# Designing a minibinder for the copper chaperone PCu(A)C

The target is the copper chaperone PCu(A)C from Sphaerotilaceae, or possibly one domain of it.

Target sequence: MQALNLNPSRRHWLRLGLGLGLGGLTLLPAARACEFYTDTLRVTHPYCHATDPGATEAVVCMKFDEVSRSDRLVGVTTPVARDAEIAGALARPVVDFLIPAGEETWLHERGTWLRLTGLRQPLHVGRAYPLQLDFEHGGTVLATLTVDYPALRFR

Starting binder: GGFEVSEEMAEELKEEFREEFSKKGSFSEEEIDKAVDRFIKYVRENPDEITEEKFEKAIEEVKELIEKASPEDAEAQRHNLINNLITLLERQ

Folding the sequences together gives this model.
């Protein structure tokens, strides 16, 4: 089952063509993207909460939508952790997460989420870290994991 | 052939999930029905691999996830409805 990506809002342009002359690189704005595209889907807003200095794990959340063909997250790589797994309702000690066509699917701490294990460093509020996501059909996306504030005690 | 999902079973399944989610809050019945239709399509496309017992057990397990969820957690369960159904079916 193959579906074309028919979402007209899907964009790959990251820059204006004007100004690429001698100063092209100096025209790049500093930006933190929160949407990342593969051939089969959009990943929206990969984030986690800040970790304590001694933490060995992190909870990572994100959403998948504009899913033109059913796909599966099969790999996660980041320099800040040794490994990753699926946790929560559908927990598995490996990364294996189905993303059905035509649905908005969540990795979220209130359901099924992505767990980074073997953290190499604390994850600090306001920082962003590389997050490579490997999809069975959509290929590899080089996303960004942003770090949000800890949850409030009265949430 | 293998296990077949009748139109009556499909409609009953939609009613069951609509009811489960209605206990947790206000959810789009159209989106619930759409997710159930896609699950049924998956089952119909895999008749040699799916028994009635596996089909019913996956449904029961997902209904338990929804029942245990807080209203806030139920939104994640709604968005993951078809993912949960297919995943739990495959794991049997």
């Amino acid at each position: 089952m193959q579906a074309l990506n028919l979402n007209p809002s899907r964009r790959h342009w990251l820059r204006l063509g004007l100004g690429l002359g001698l100063g092209g690189l100096t025209l790049l704005p500093a930006a933190r993207a929160c949407e990342f595209y593969t051939d089969t889907l959009r990943v929206t807003h990969p984030y986690c909460h800040a970790t304590d200095p001694g933490a060995t794990e992190a909870v990572v959340c994100m959403k998948f939508d504009e899913v033109s063909r059913s796909d599966r997250l099969v790999g996660v790589t980041t320099p800040v952790a040794r490994d990753a797994e699926i946790a929560g309702a559908l927990a598995r000690p490996v990364v294996d997460f189905l993303i059905p066509a035509g649905e908005e699917t969540w990795l979220h701490e209130r359901g099924t989420w992505l767990r980074l294990t073997g953290l190499r460093q604390p994850l600090h509020v306001g920082r962003a870290y590389p997050l490579q996501l490997d999809f069975e059909h959509g290929g590899t996306v080089l996303a960004t994991l942003t770090v949000d504030y800890p949850a409030l005690r009265f949430r | 052939g293998g296990f077949e999902v009748s139109e009556e079973m499909a409609e009953e399944l939609k009613e069951e999930f609509r009811e489960e989610f209605s206990k947790k809050g206000s959810f789009s019945e159209e989106e619930i029905d759409k997710a159930v239709d896609r699950f049924i399509k998956y089952v119909r496309e895999n008749p040699d691999e799916i028994t009635e017992e596996k089909f019913e057990k996956a449904i029961e397990e997902v209904k338990e996830l929804i029942e245990k969820a807080s209203p806030e957690d139920a939104e994640a369960q709604r968005h993951n409805l078809i993912n949960n159904l297919i995943t739990l079916l495959e794991r049997q």

All structures and binding effects described here are predicted by computation, and none is measured.

1. What does Arg78Ala do in the binder's fourth helix? The mutant scores below the starting design, which remains the template, meaning the best design so far. Arg78 forms a salt bridge with the target's Glu103, whereas alanine makes no lasting contact. The binder's Glu75 also leaves the target's Trp106, and both losses may contribute.

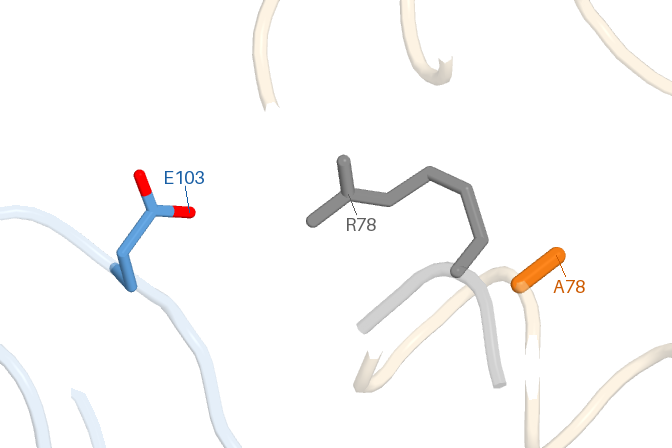
Arg78Ala near the target's Glu103, with the old side chain in gray, the new one in orange and target residues in blue. The close-ups each come from a single predicted structure, whose polar contacts are dashed; the text follows the consensus of the predictions, so the two can differ.

2. How does Thr87Leu fare, further along that helix? Predicted affinity is far lower. Thr87 rests against the target's Leu90, but with leucine there is no reliable binding pose. The site may lack room for a longer side chain, even a hydrophobic one.

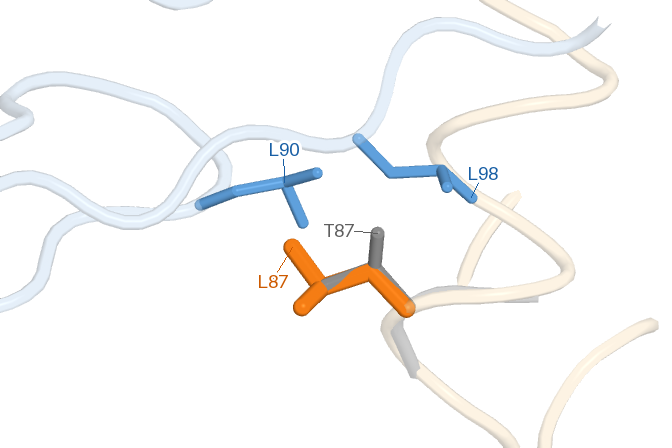
Thr87Leu laid onto the template's pose, with the target's Leu90 and Leu98.

3. And Asp73Tyr, in the same helix? It scores below the template. Tyrosine still lies against the target's Arg110 but cannot make aspartate's salt bridge, which probably matters. Elsewhere, the binder's Lys34 replaces Arg78 as partner to the target's Glu103, and the binder's Arg38 leaves the target's Gly102.

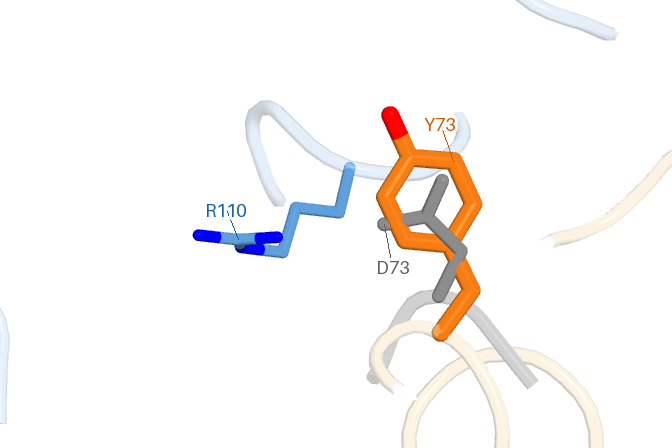
Asp73Tyr beside the target's Arg110.

4. What follows from Ala35Ile in the second helix? Predicted affinity is much lower. Ala35 only grazes the target's Glu103, and isoleucine holds no contact. The binder's Arg38, Arg78 and Ile82 all lose contacts with the target's Pro100–Glu103 loop, though its Asn84 gains the target's Leu90. The extra bulk may disturb how the helices meet that loop.

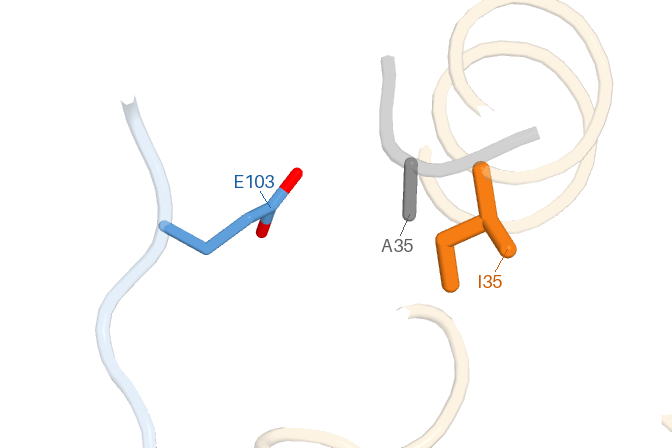
Ala35Ile near the target's Glu103.

5. What about Arg91Gln, at the end of the fourth helix? The mutant scores level with the template, which stays. Arg91 packs against the target's Leu90 and Arg92 and hydrogen-bonds to the Leu90 backbone, but puts two positive charges close together. Glutamine merely brushes Arg92, while the binder's Asn84 picks up Leu90. That gain and the relief from repulsion may offset the lost contacts.

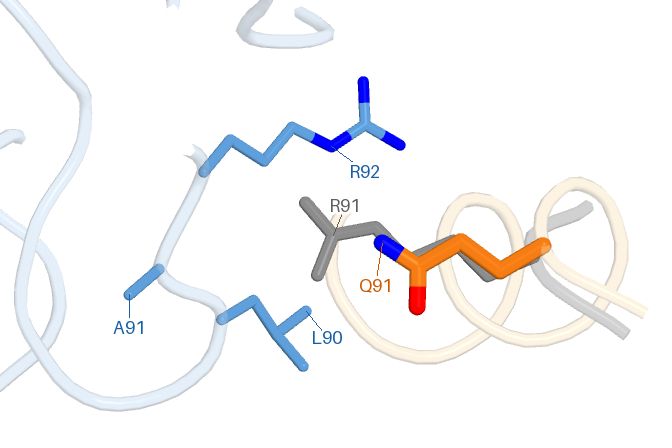
Arg91Gln with the target's Leu90, Ala91 and Arg92.

6. How do Ala76Ile and Gln77His perform together in the fourth helix? Predicted affinity is higher, and this mutant becomes the template. Ala76 touches the target's Trp106, whereas isoleucine reaches its His108 and Arg110. Gln77 skims the target's Ala89 and Gly111, while histidine settles against Gly111. Fuller packing may outweigh losing the binder's Glu75 contact with Trp106 and its Arg78 salt bridge, but neither replacement can be credited alone.

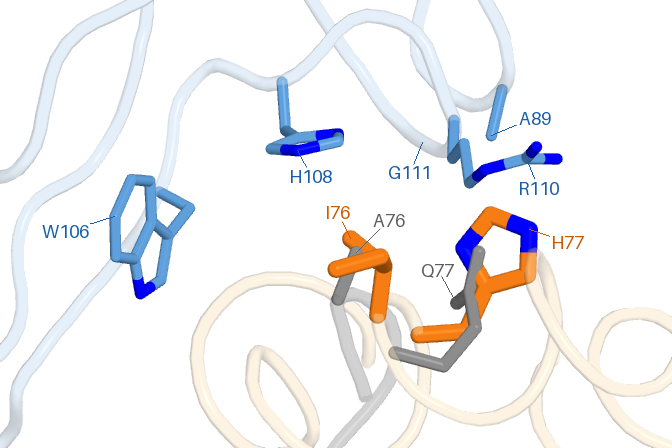
Ala76Ile and Gln77His with the target's Ala89, Trp106, His108, Arg110 and Gly111.

7. What is the effect of Lys68Asn in the third helix? The mutant scores far below the template. Neither side chain keeps a contact with the target, yet the binder adopts a different pose. The contacts do not explain why.

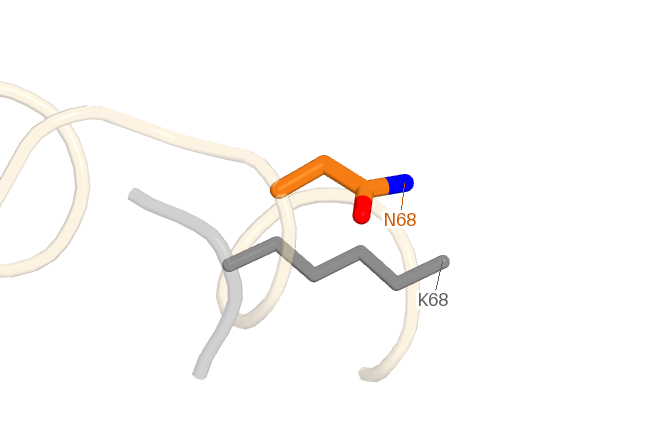
Lys68Asn, with the template laid onto the mutant's pose and no target residue close enough to draw.

8. Back in the fourth helix, what does Arg91Glu do? Predicted affinity is sharply lower. Glutamate might seem a natural partner for the target's Arg92, but it hardly touches that residue and gives up arginine's hold on the target's Leu90. Glutamine loses the same contacts at no apparent cost, so the negative charge may be the problem, perhaps because the target's Asp96 is nearby.

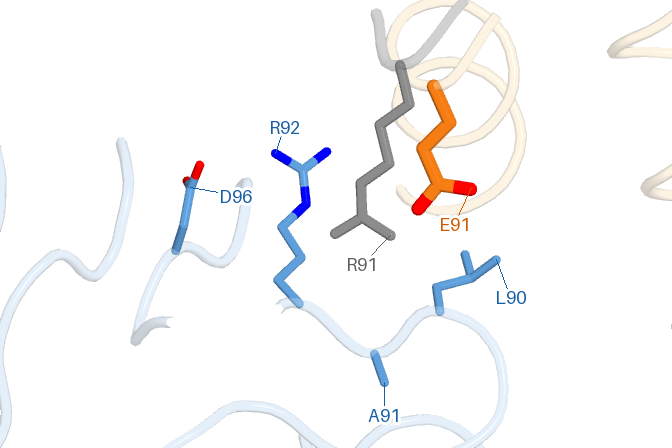
Arg91Glu with the target's Leu90, Ala91, Arg92 and Asp96.

9. And Glu90Arg, one position earlier? This scores far below the template. The binder's Glu90 forms a salt bridge with the target's Arg72, and the replacement puts a positive charge there instead. Attraction presumably turns into repulsion.

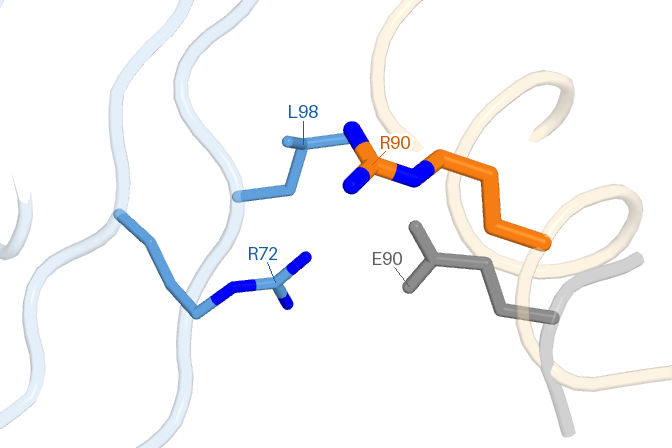
Glu90Arg with the target's Arg72 and Leu98.

10. What comes of combining Arg38Asn in the second helix with Leu65Met in the third? Predicted affinity is far lower. In the template, Arg38 lies against the target's Gly102 and Glu103, forming a salt bridge with the latter, and Leu65 touches the target's Ala89. The mutant has no dependable pose. Asparagine lacks arginine's reach and charge, and methionine is more flexible than leucine, so either or both could be responsible.

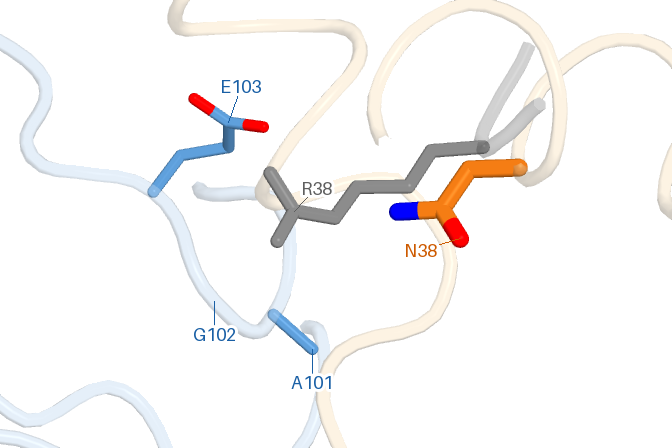
Arg38Asn laid onto the template's pose, with the target's Ala101, Gly102 and Glu103.

11. How does the binder respond to Glu90Tyr? The mutant scores far below the template. The salt bridge to the target's Arg72 is no longer possible, and no convincing pose emerges. An aromatic ring can stack on arginine, but here it seems a poor substitute for a negative charge.

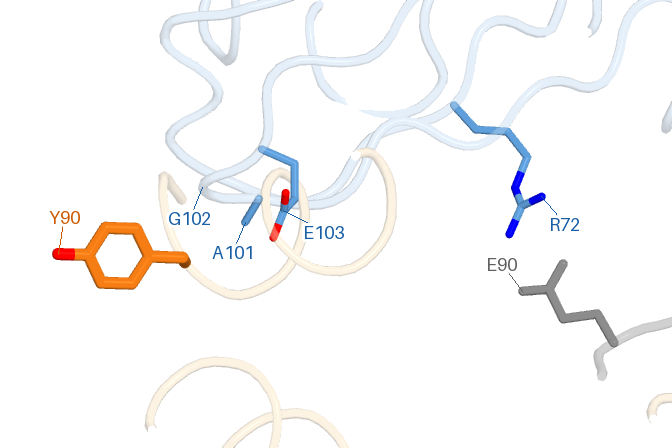
Glu90Tyr laid onto the template's pose, with the target's Arg72, Ala101, Gly102 and Glu103.

12. What happens with Glu49Lys, in a binder loop? Predicted affinity is higher, making this the new template. Neither residue has a stable contact with the target, and the only interface change is that the binder's His77 leaves the target's Gly111. The contacts offer no explanation, though the reversal could act through the binder's fold or overall charge.

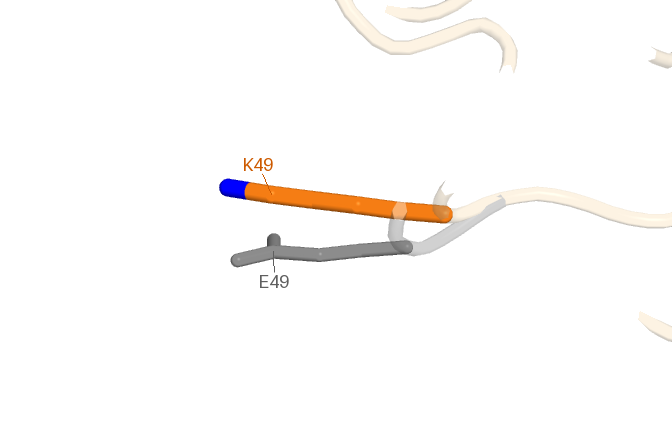
Glu49Lys, with no target residue close enough to draw.

13. Where does Glu90Thr leave the design? It scores below the template. Threonine makes no lasting contact in place of the salt bridge to the target's Arg72, and the binder's His79 loses a hydrogen bond to the target's Glu104. All three replacements of Glu90 point to the value of its charge, with this small, neutral one apparently the least disruptive.

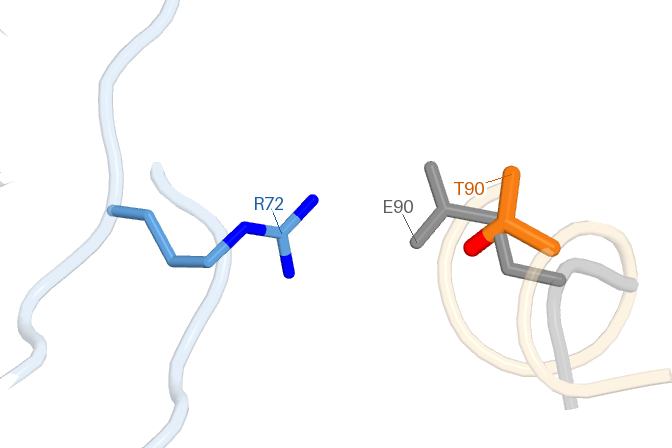
Glu90Thr near the target's Arg72.

14. What does Ile82Ala do in the middle of the fourth helix? The mutant scores above the template and takes its place. Alanine keeps isoleucine's contacts with the target's Pro100 and Glu103. On the second helix, Lys34 gains a hydrogen bond to the target's Gly102 backbone, and the Ala35 backbone gains one to Glu103. The binder's Arg38 trades its Glu103 salt bridge for packing against Pro100. The smaller side chain probably lets this target loop nestle between the helices.

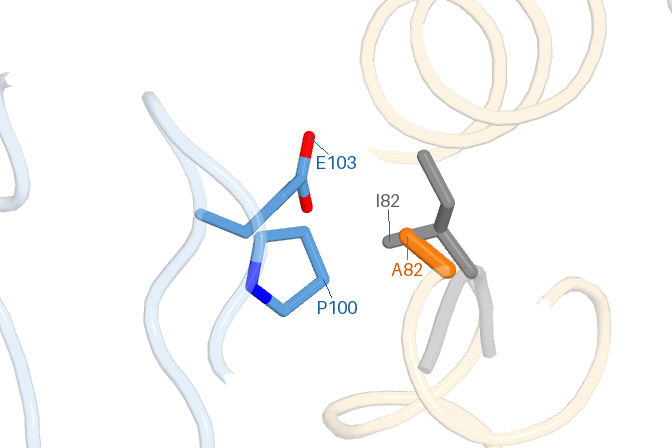
Ile82Ala with the target's Pro100 and Glu103.

15. How about Ile76Arg, earlier in that helix? Predicted affinity is much lower. Ile76 fits against the target's His108 and Arg110, while the arginine mutant cannot be placed with any certainty. A long, positive side chain probably packs poorly here and repels Arg110.

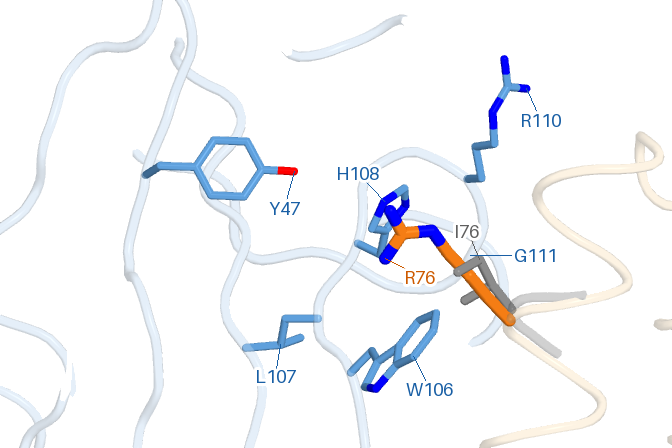
Ile76Arg laid onto the template's pose, with target residues including Trp106, His108 and Arg110.

16. What results from Lys34Ala in the second helix? Predicted affinity is essentially unchanged, and the template stays. Lys34 touches the target's Gly102 and hydrogen-bonds to its backbone, whereas alanine just brushes the target's Glu103. That hydrogen bond therefore seems to add little by itself.

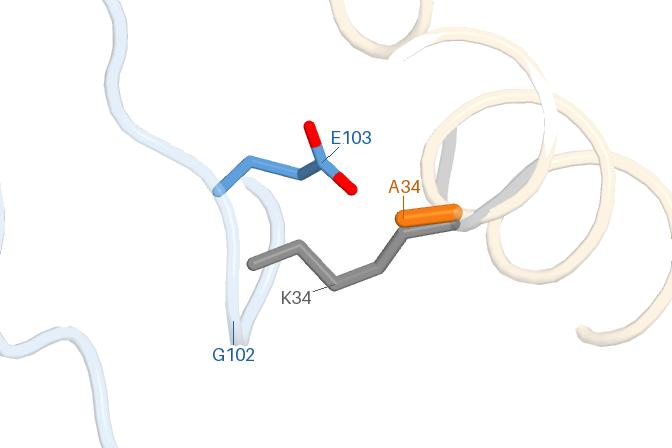
Lys34Ala with the target's Gly102 and Glu103.

17. What does His79Tyr do in the fourth helix? It scores about the same as the template, which is kept. Tyrosine retains histidine's contact with the target's Trp106 and adds packing and a hydrogen bond with the target's Glu104. The binder's Ile76 also reaches the target's Gly111. Either ring seems adequate, and the extra contacts bring no clear predicted gain.

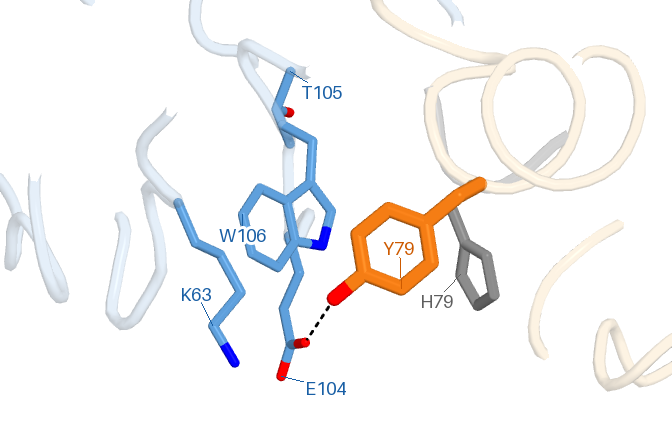
His79Tyr with the target's Lys63, Glu104, Thr105 and Trp106.

The best design overall is mutant 14, which carries Glu49Lys, Ala76Ile, Gln77His and Ile82Ala. It scores far above the starting design, and its interface is predicted with confidence.

Final sequence: GGFEVSEEMAEELKEEFREEFSKKGSFSEEEIDKAVDRFIKYVRENPDKITEEKFEKAIEEVKELIEKASPEDAEIHRHNLANNLITLLERQ

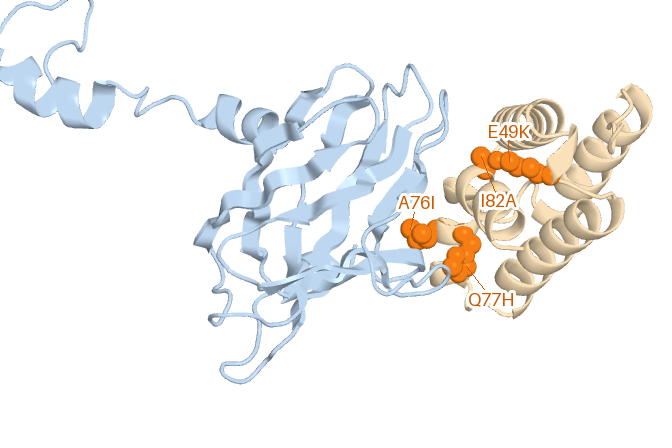
The final complex, with the target in pale blue, the binder in pale orange and side chains that differ from the start as orange spheres.

The predictions favor an interface carried by the binder's fourth helix, with acidic Asp73 and Glu90 meeting the target's Arg110 and Arg72. Between them, the binder's Asn80 and Asn83 hydrogen-bond to the backbone of the target's Trp106 and Leu98, and its Ile86 and Leu88 supply hydrophobic packing, although these four are untested. Isoleucine at binder position 76, paired with histidine at 77, suits the target's His108–Gly111 patch. Small side chains are preferred at binder positions 35 and 82, beside the target's Pro100–Glu103 loop, as is compact threonine at 87. Position 79 accepts histidine or tyrosine, 34 lysine or alanine, and 91 arginine or glutamine.

On the binder, the predictions argue against more bulk at 35 or 87, arginine at 76, glutamate at 91, removing either acidic anchor, and replacing Arg38 and Leu65 together with asparagine and methionine. They also favor lysine at 49 and 68, for reasons the contacts do not reveal.